# Heavy- and light-chain edits against a DUF3081 family protein

The target was a DUF3081 family protein from the bacterium Catenovulum; DUF marks a domain of unknown function. The chain modelled may be a single domain of it.

Target sequence: MKNTLDSKYIYRIFSFIVEKGEKTPEGHVLNGLTAVEYQDGYIIEISDHKVTLTLGFHQSYQLDYKNQLELDDFMMKIEQISRDFKSTK

The binder was an antibody Fv, one heavy-chain and one light-chain variable domain, numbered sequentially along each chain.

Starting heavy and light chains: VH: QVQLVQSGAEVKKPGSSVKVSCKSSGGSIRRSLVSWVRQAPGQGLDWMGGIIPLLGAAAYAQKFQGRVTISADIFSNTAYMELNSLTSEDTAVYFCARDVRLSPLVATIVWGQGTTVTVSS VL: QSALTQPPAVSGTPGQRVTISCSGSDSNIGDSSVNWYQQFPGTAPKLLIYSDDKRASVVPDRFSGSKSGTSASLAISGLQSEDEAEYYCAARDRSTGTQVFGGGTQLTVL

The predicted pose of the binder on its target:
């Protein structure tokens, strides 16, 4: 998964979830994805509770997942959000 | 309960190096920012840098760039700060700090007890 | 040199409300969350407030934070003698990619 995502895209997805998602004690939730910002303000996460995408310093990111099926499901949720965001607005 | 325990006090000569450890007892540091902050006698807090072990990413304050190295060992749940080319101006208490999320509703930042480094000839 | 400016000292009497200001810039307070720390002599700082106005675990509700533009404020109501300490604001500064602290404010309870 090291060549299909970039940090600008990840941050746009994160921002969209925060803007349009339901606020909960955990963070913001949209399309089965939870967006969280850490207390120091440097680390952000997007998770569906099976897969976690973490973004930090120097545009670095990491995906934590157990298997390809769960990763594929997670990426489909991400892609759906990006379609909603990219629809001219 | 998360605690950060730092290595003991050090007395160093100018031109030498010091490496301070910061072990987290409870909760993995893997997904945390572990920061290093120092405080010279009678002075305020001075952020030196930090590391996010999961990402293998570290950042440093400009005044320390080139002299400080911050690292982490996820297996031992320990972060390290090494400061080189010491001068008397580096005499300070050195703290580590990490963010902690004990549950979705319980969040804080935990600080180590501090490590006194004295640099004298 | 601190990118965040705090008054060096404030004072109050028990039961009063005091505030501590923290002034920054668009690249720090204007762009990112503000934390507040309390430090007693000879001890490590403790987190009081994060994300501008959220109290950390076990912090009394008489401590509150706020932010407007490039300035932040810590308020302490019902001032008590044990509140006598040094207080620091902190924020990320996007222009340097680092965290910055204010110079600290000594609170004296008279």

The site lay across strands and loops of the target. Target Y42 and F57 offered aromatic surface, Y38 and Q39 lined a neighbouring loop, and D40, E45 and D64 supplied negative charge. In the starting model, heavy-chain R30 and R31 paired with the acids, L33 and I52 covered F57, and light-chain R92 reached the G41–Y42 loop.

Every structure and every outcome here was computed by a prediction model, and none has been tested by experiment. Each variant was compared with the parent sequence, meaning the best design so far.

## 1. Heavy-chain L54F with light-chain R92L

This variant was expected to reduce affinity, so the parent sequence stayed. Heavy-chain L54, in CDR-H2, had packed against target T54 and Q62. Light-chain R92, in CDR-L3, had used its side chain to hydrogen-bond the backbone of G41 while lying against Y42. The new complex was not modelled with confidence, so its contacts are unknown. One likely factor is that leucine cannot replace arginine's hydrogen bond, though the two edits were not separated.

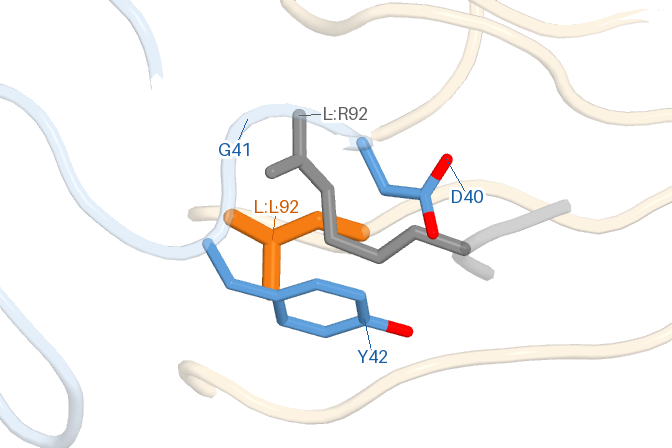
Light-chain R92L near target D40, G41 and Y42, with the old side chain gray, the new one orange and the target residues blue. Each close-up shows one of several predicted models, with close polar atoms joined by dashes; the description keeps to bonds found in a majority of the models.

## 2. Heavy-chain L54Y with light-chain N35D

Again the variant was expected to reduce affinity, and the parent sequence was kept. Heavy-chain L54 sat on T54 and Q62 as before; light-chain N35, in CDR-L1, only grazed Q39. The model gave no trustworthy placement for either replacement. Perhaps a bulky ring suits the L54 spot poorly, but N35D came along with it and may share the blame.

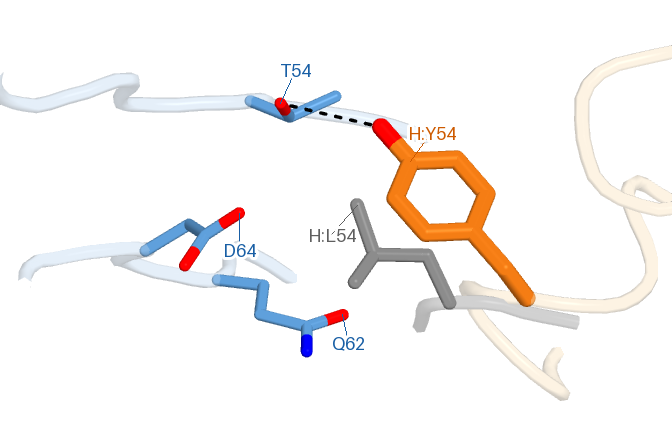
Heavy-chain L54Y near target T54, Q62 and D64.

## 3. Heavy-chain A58M with heavy-chain D99N

This pair was expected to enhance affinity, and both edits were carried forward. In CDR-H3, D99 had placed its negative charge close to target D40; N99 hydrogen-bonded D40 instead. Removing that repulsion probably helped. M58, in CDR-H2, kept the backbone hydrogen bond to H58 that A58 had made, so its own contribution was unclear. The gain came even though R30 lost its salt bridge with D64 in the model.

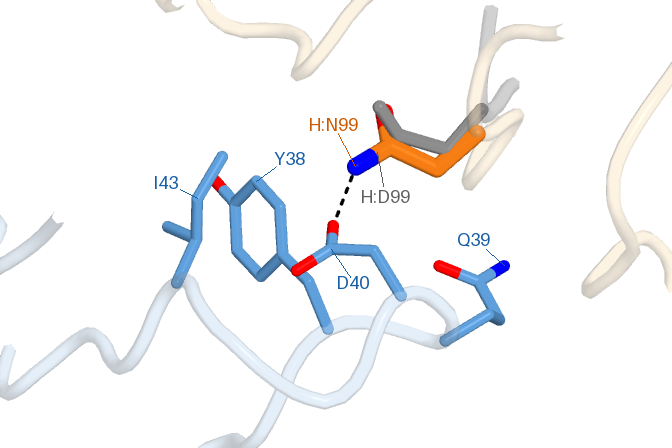
Heavy-chain D99N near target Y38, Q39, D40 and I43.

## 4. Heavy-chain I52L, N99I and P104D

Affinity was expected to stay about the same, so the parent sequence remained in place. L52 still covered F57 but lost I43 and G56. I99 gave up the hydrogen bond to D40 and lay against Y38, Q39 and D40. D104 lost the contacts P104 had made with P25 and E26. The binder also shifted its pose, dropping the R31 salt bridge with D64 while gaining contacts elsewhere. Gains and losses may have cancelled, but no single edit could be judged.

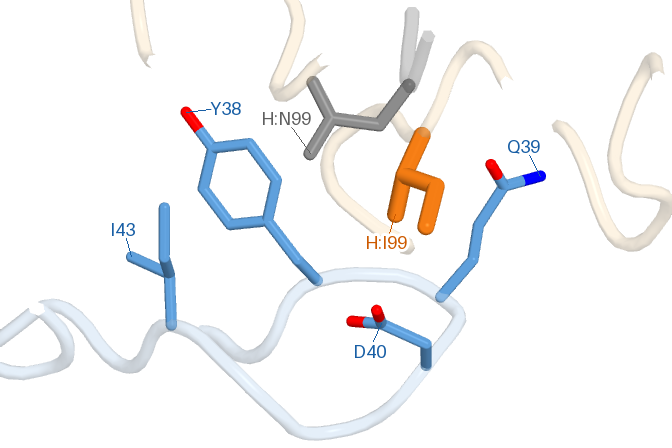
Heavy-chain N99I near target Y38, Q39, D40 and I43.

## 5. Heavy-chain P104A with heavy-chain L105G

This CDR-H3 variant was expected to reduce affinity and was set aside. P104 had packed against P25 and E26, whereas A104 scarcely reached P25. L105 had no lasting contact in the parent model, and G105 gained a backbone hydrogen bond with P25. Meanwhile, V100 lost its backbone hydrogen bond to Q39. The smaller nonpolar surface at 104 may have contributed to the loss.

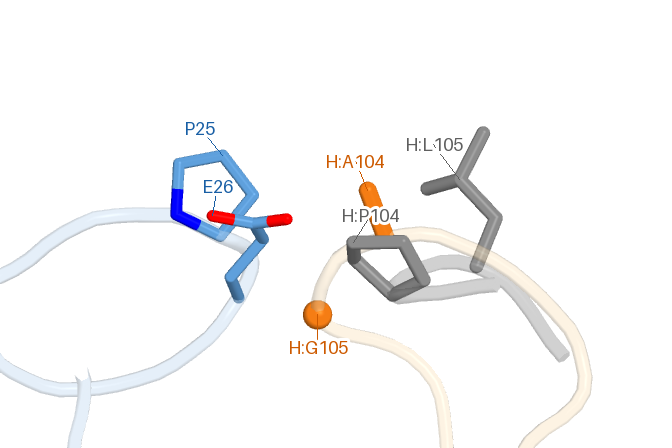
Heavy-chain P104A and L105G near target P25 and E26.

## 6. Heavy-chain R31I, V100R and R101D

Here the variant was expected to reduce affinity by a large margin; the parent sequence stood. R31, in CDR-H1, had formed a salt bridge with D64. In CDR-H3, R101 had paired with E45 and also touched Y38, while V100 used its backbone to hydrogen-bond Q39. No reliable pose emerged for the variant. Losing two positive charges beside target acids, one of them to an aspartate, is a plausible cause.

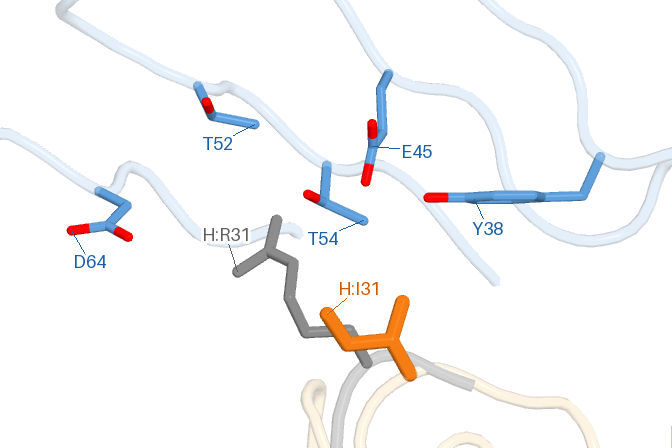
Heavy-chain R31I near target Y38, E45, T52, T54 and D64.

## 7. Heavy-chain R30H with heavy-chain I109D

The variant was expected to reduce affinity, leaving the parent sequence unchanged. Position 30, in CDR-H1, had no lasting target contact either before or after the edit. In CDR-H3, I109 had packed on Q39, but D109 hardly touched it. Contacts from L33 to D40 and from A107 to Q39 also disappeared. Swapping a nonpolar side chain for a charged one probably weakened this patch.

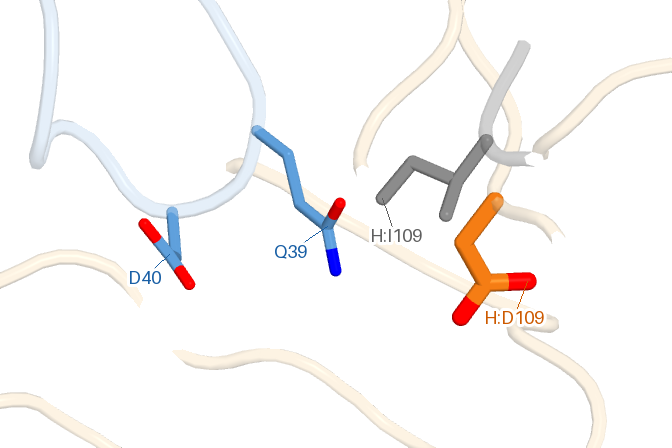
Heavy-chain I109D near target Q39 and D40.

## 8. Heavy-chain P104A and A107W with light-chain Q99T

This variant was expected to enhance affinity, and all three edits joined the parent sequence. In CDR-H3, A104 kept only the E26 part of the old contact, while W107 spread from Q39 onto Y38. In CDR-L3, T99 preserved the backbone hydrogen bond to Y42 and added one from its side chain. R30 regained its salt bridge with D64, although V100 lost its hydrogen bond to Q39. Tryptophan's larger aromatic surface may have helped, but the three edits were not tested apart.

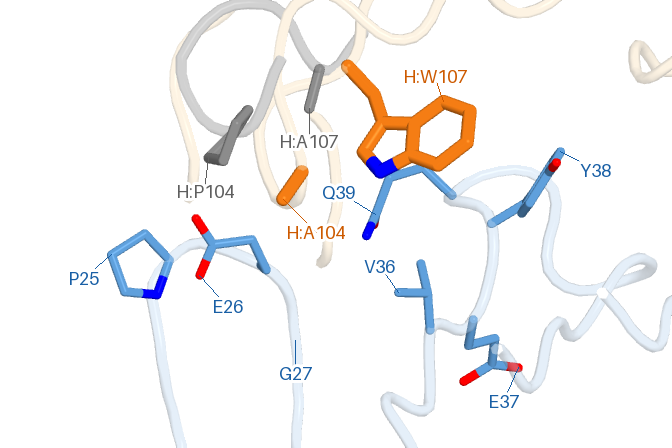
Heavy-chain P104A and A107W near target P25, E26, G27, V36, E37, Y38 and Q39.

## 9. Heavy-chain A57L and R101Y with light-chain R92Y

A large reduction in affinity was expected, and none of these edits was kept. A57, in CDR-H2, had rested on F57. R101 had formed a salt bridge with E45, and light-chain R92 had packed on G41 and Y42. The altered complex had no dependable pose. Neutral tyrosine at 101 could not maintain the charge pairing, which may explain part of the drop.

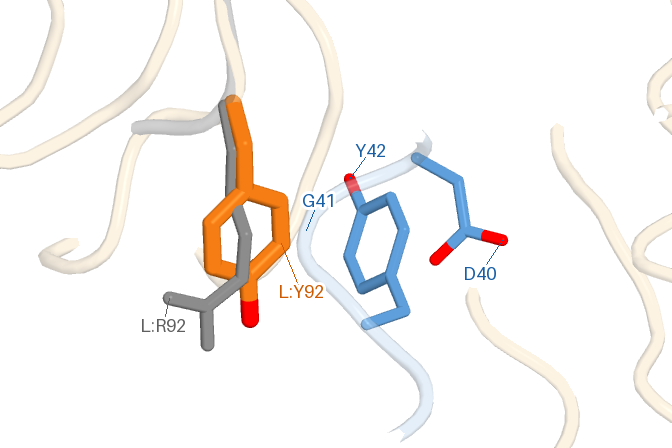
Light-chain R92Y laid onto the earlier design's pose, near target D40, G41 and Y42.

## 10. Heavy-chain M58A with heavy-chain W107A

The pair was expected to reduce affinity, so the parent sequence held. A58 retained the backbone hydrogen bond to H58. A107 still met Q39 but no longer reached Y38, and R101 lost its salt bridge with E45. Less aromatic surface at 107 was a likely contributor, even though V100 recovered its hydrogen bond to Q39.

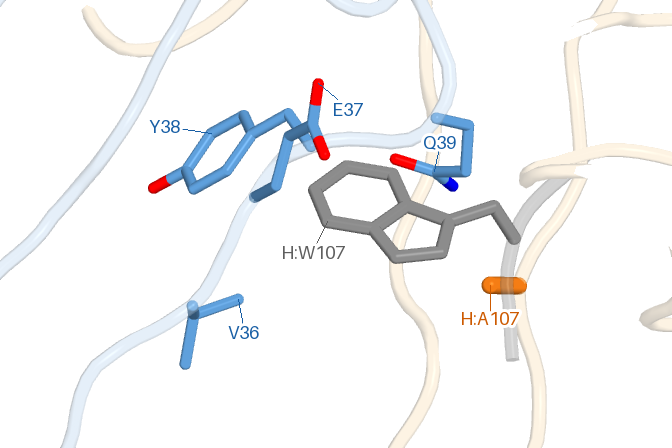
Heavy-chain W107A near target V36, E37, Y38 and Q39.

## 11. Heavy-chain I52A with heavy-chain M58A

Affinity was expected to fall greatly, and the parent sequence was retained. I52 had packed on I43, G56 and F57; M58 had offered only its backbone hydrogen bond to H58. The variant's pose was too uncertain to read. Alanine at 52 has much less nonpolar surface to cover F57, a reasonable though unproven explanation.

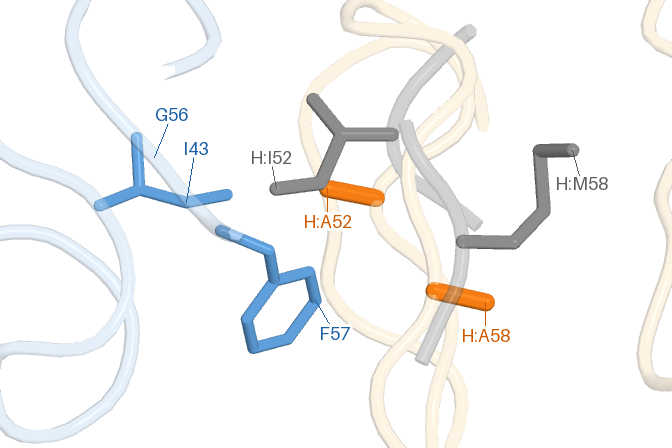
Heavy-chain I52A and M58A near target I43, G56 and F57.

## 12. Heavy-chain L33S with light-chain G97L

This variant was expected to reduce affinity strongly and was not adopted. L33, in CDR-H1, had packed on D40, Y42 and F57. S33 hydrogen-bonded D40 and still touched Y42, but its contact with F57 was gone. Light-chain L97, in CDR-L3, gained only a glancing contact with H58. Lost nonpolar cover on F57 probably outweighed the new hydrogen bond.

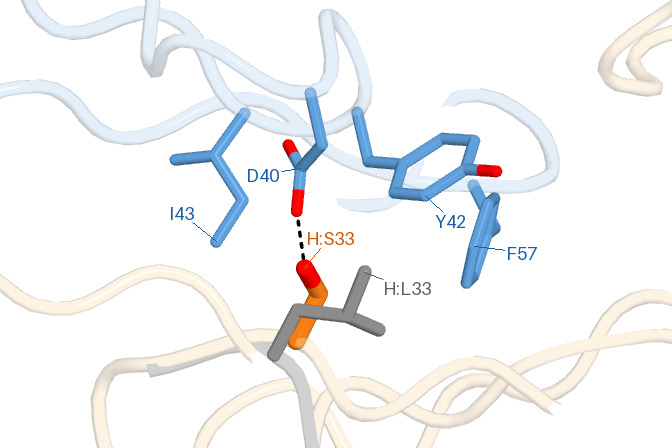
Heavy-chain L33S near target D40, Y42, I43 and F57.

## 13. Heavy-chain R30F with heavy-chain I52R

Once more a large reduction in affinity was expected, and the parent sequence survived. R30 had paired with D64, while I52 had covered I43, G56 and F57. The model could not settle the new complex. The edits removed a charge beside an acid and placed one against a nonpolar patch, and either change could have hurt.

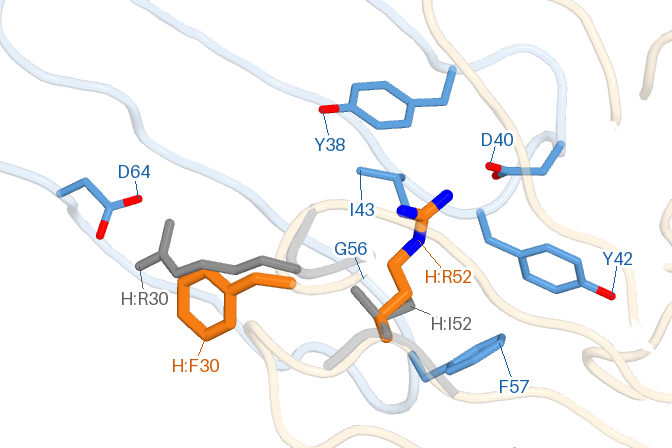
Heavy-chain I52R and R30F laid onto the earlier design's pose, near target Y38, D40, Y42, I43, G56, F57 and D64.

## 14. Heavy-chain R30D with heavy-chain S32M

This CDR-H1 variant was expected to reduce affinity greatly, and the parent sequence stayed. R30 had formed its salt bridge with D64; S32 had only brushed I43. No confident arrangement was found afterwards. An aspartate at 30 would bring like charge toward D64, the probable problem, though S32M was not tested alone.

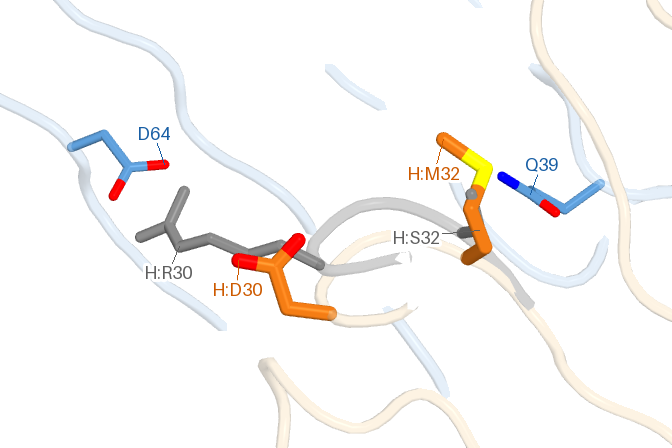
Heavy-chain S32M and R30D near target Q39 and D64.

## 15. Heavy-chain M58A with heavy-chain L105G

The variant was expected to enhance affinity by a large margin, and both edits were carried forward. A58 again kept the backbone hydrogen bond to H58. L105 had packed on P25, while G105 only skimmed P25 and E26. Elsewhere, R101 gained contact with Y38, including a hydrogen bond, but R31 lost its hydrogen bond to T54. These mixed changes did not clearly explain so large a gain.

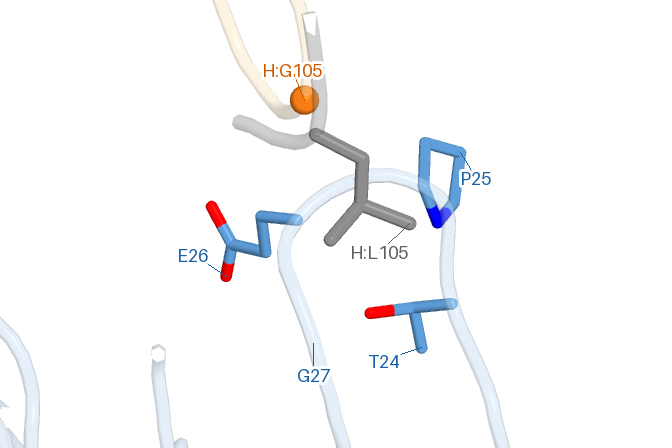
Heavy-chain L105G near target T24, P25, E26 and G27.

## The final design

The last variant was the overall best, with a much higher predicted affinity than the starting design. It differed by heavy-chain D99N, P104A, L105G and A107W and light-chain Q99T; position 58 had returned to alanine.

Final heavy and light chains: VH: QVQLVQSGAEVKKPGSSVKVSCKSSGGSIRRSLVSWVRQAPGQGLDWMGGIIPLLGAAAYAQKFQGRVTISADIFSNTAYMELNSLTSEDTAVYFCARNVRLSAGVWTIVWGQGTTVTVSS VL: QSALTQPPAVSGTPGQRVTISCSGSDSNIGDSSVNWYQQFPGTAPKLLIYSDDKRASVVPDRFSGSKSGTSASLAISGLQSEDEAEYYCAARDRSTGTTVFGGGTQLTVL

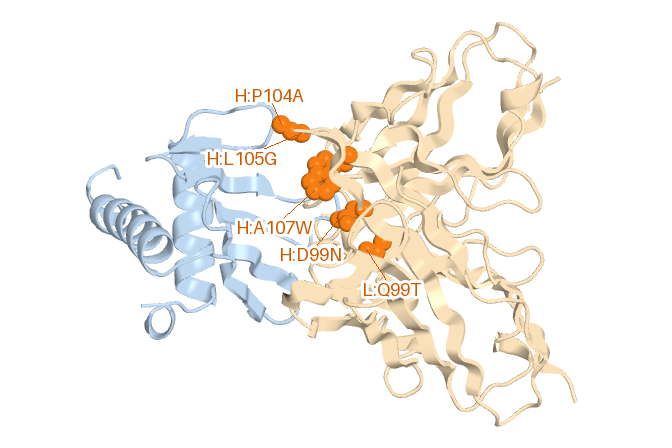
The whole final complex, with the target pale blue, the binder pale orange and the side chains that differ from the start shown as orange spheres.

## What this target wants from a binder

The predictions favoured positive charge opposite the target's acids: arginine at heavy-chain 30 and 31 facing D64, and at 101 facing E45. Every replacement tried at these positions fared worse, though always alongside other edits. Nonpolar side chains at heavy-chain 33 and 52 suited F57 and its neighbours. Leucine at 52 appeared in a neutral combination, whereas alanine and arginine appeared in large losses.

Heavy-chain L54 was best left alone, since both aromatic replacements came with losses. Asparagine at 99 looked preferable to aspartate near D40, and tryptophan at 107 suited Y38 and Q39. On the light chain, R92 served the G41–Y42 loop, and T99 was a promising partner for Y42.

Heavy-chain 104 and 105 called for caution. Alanine and glycine there lost together in an early parent sequence, yet each later arrived in a winning combination, so their value seemed to depend on the surrounding sequence. At 58, alanine and methionine both kept the backbone contact, and neither was isolated. The predictions advised against acids near D40, E45 or D64, and against polar or charged side chains where the binder covers F57.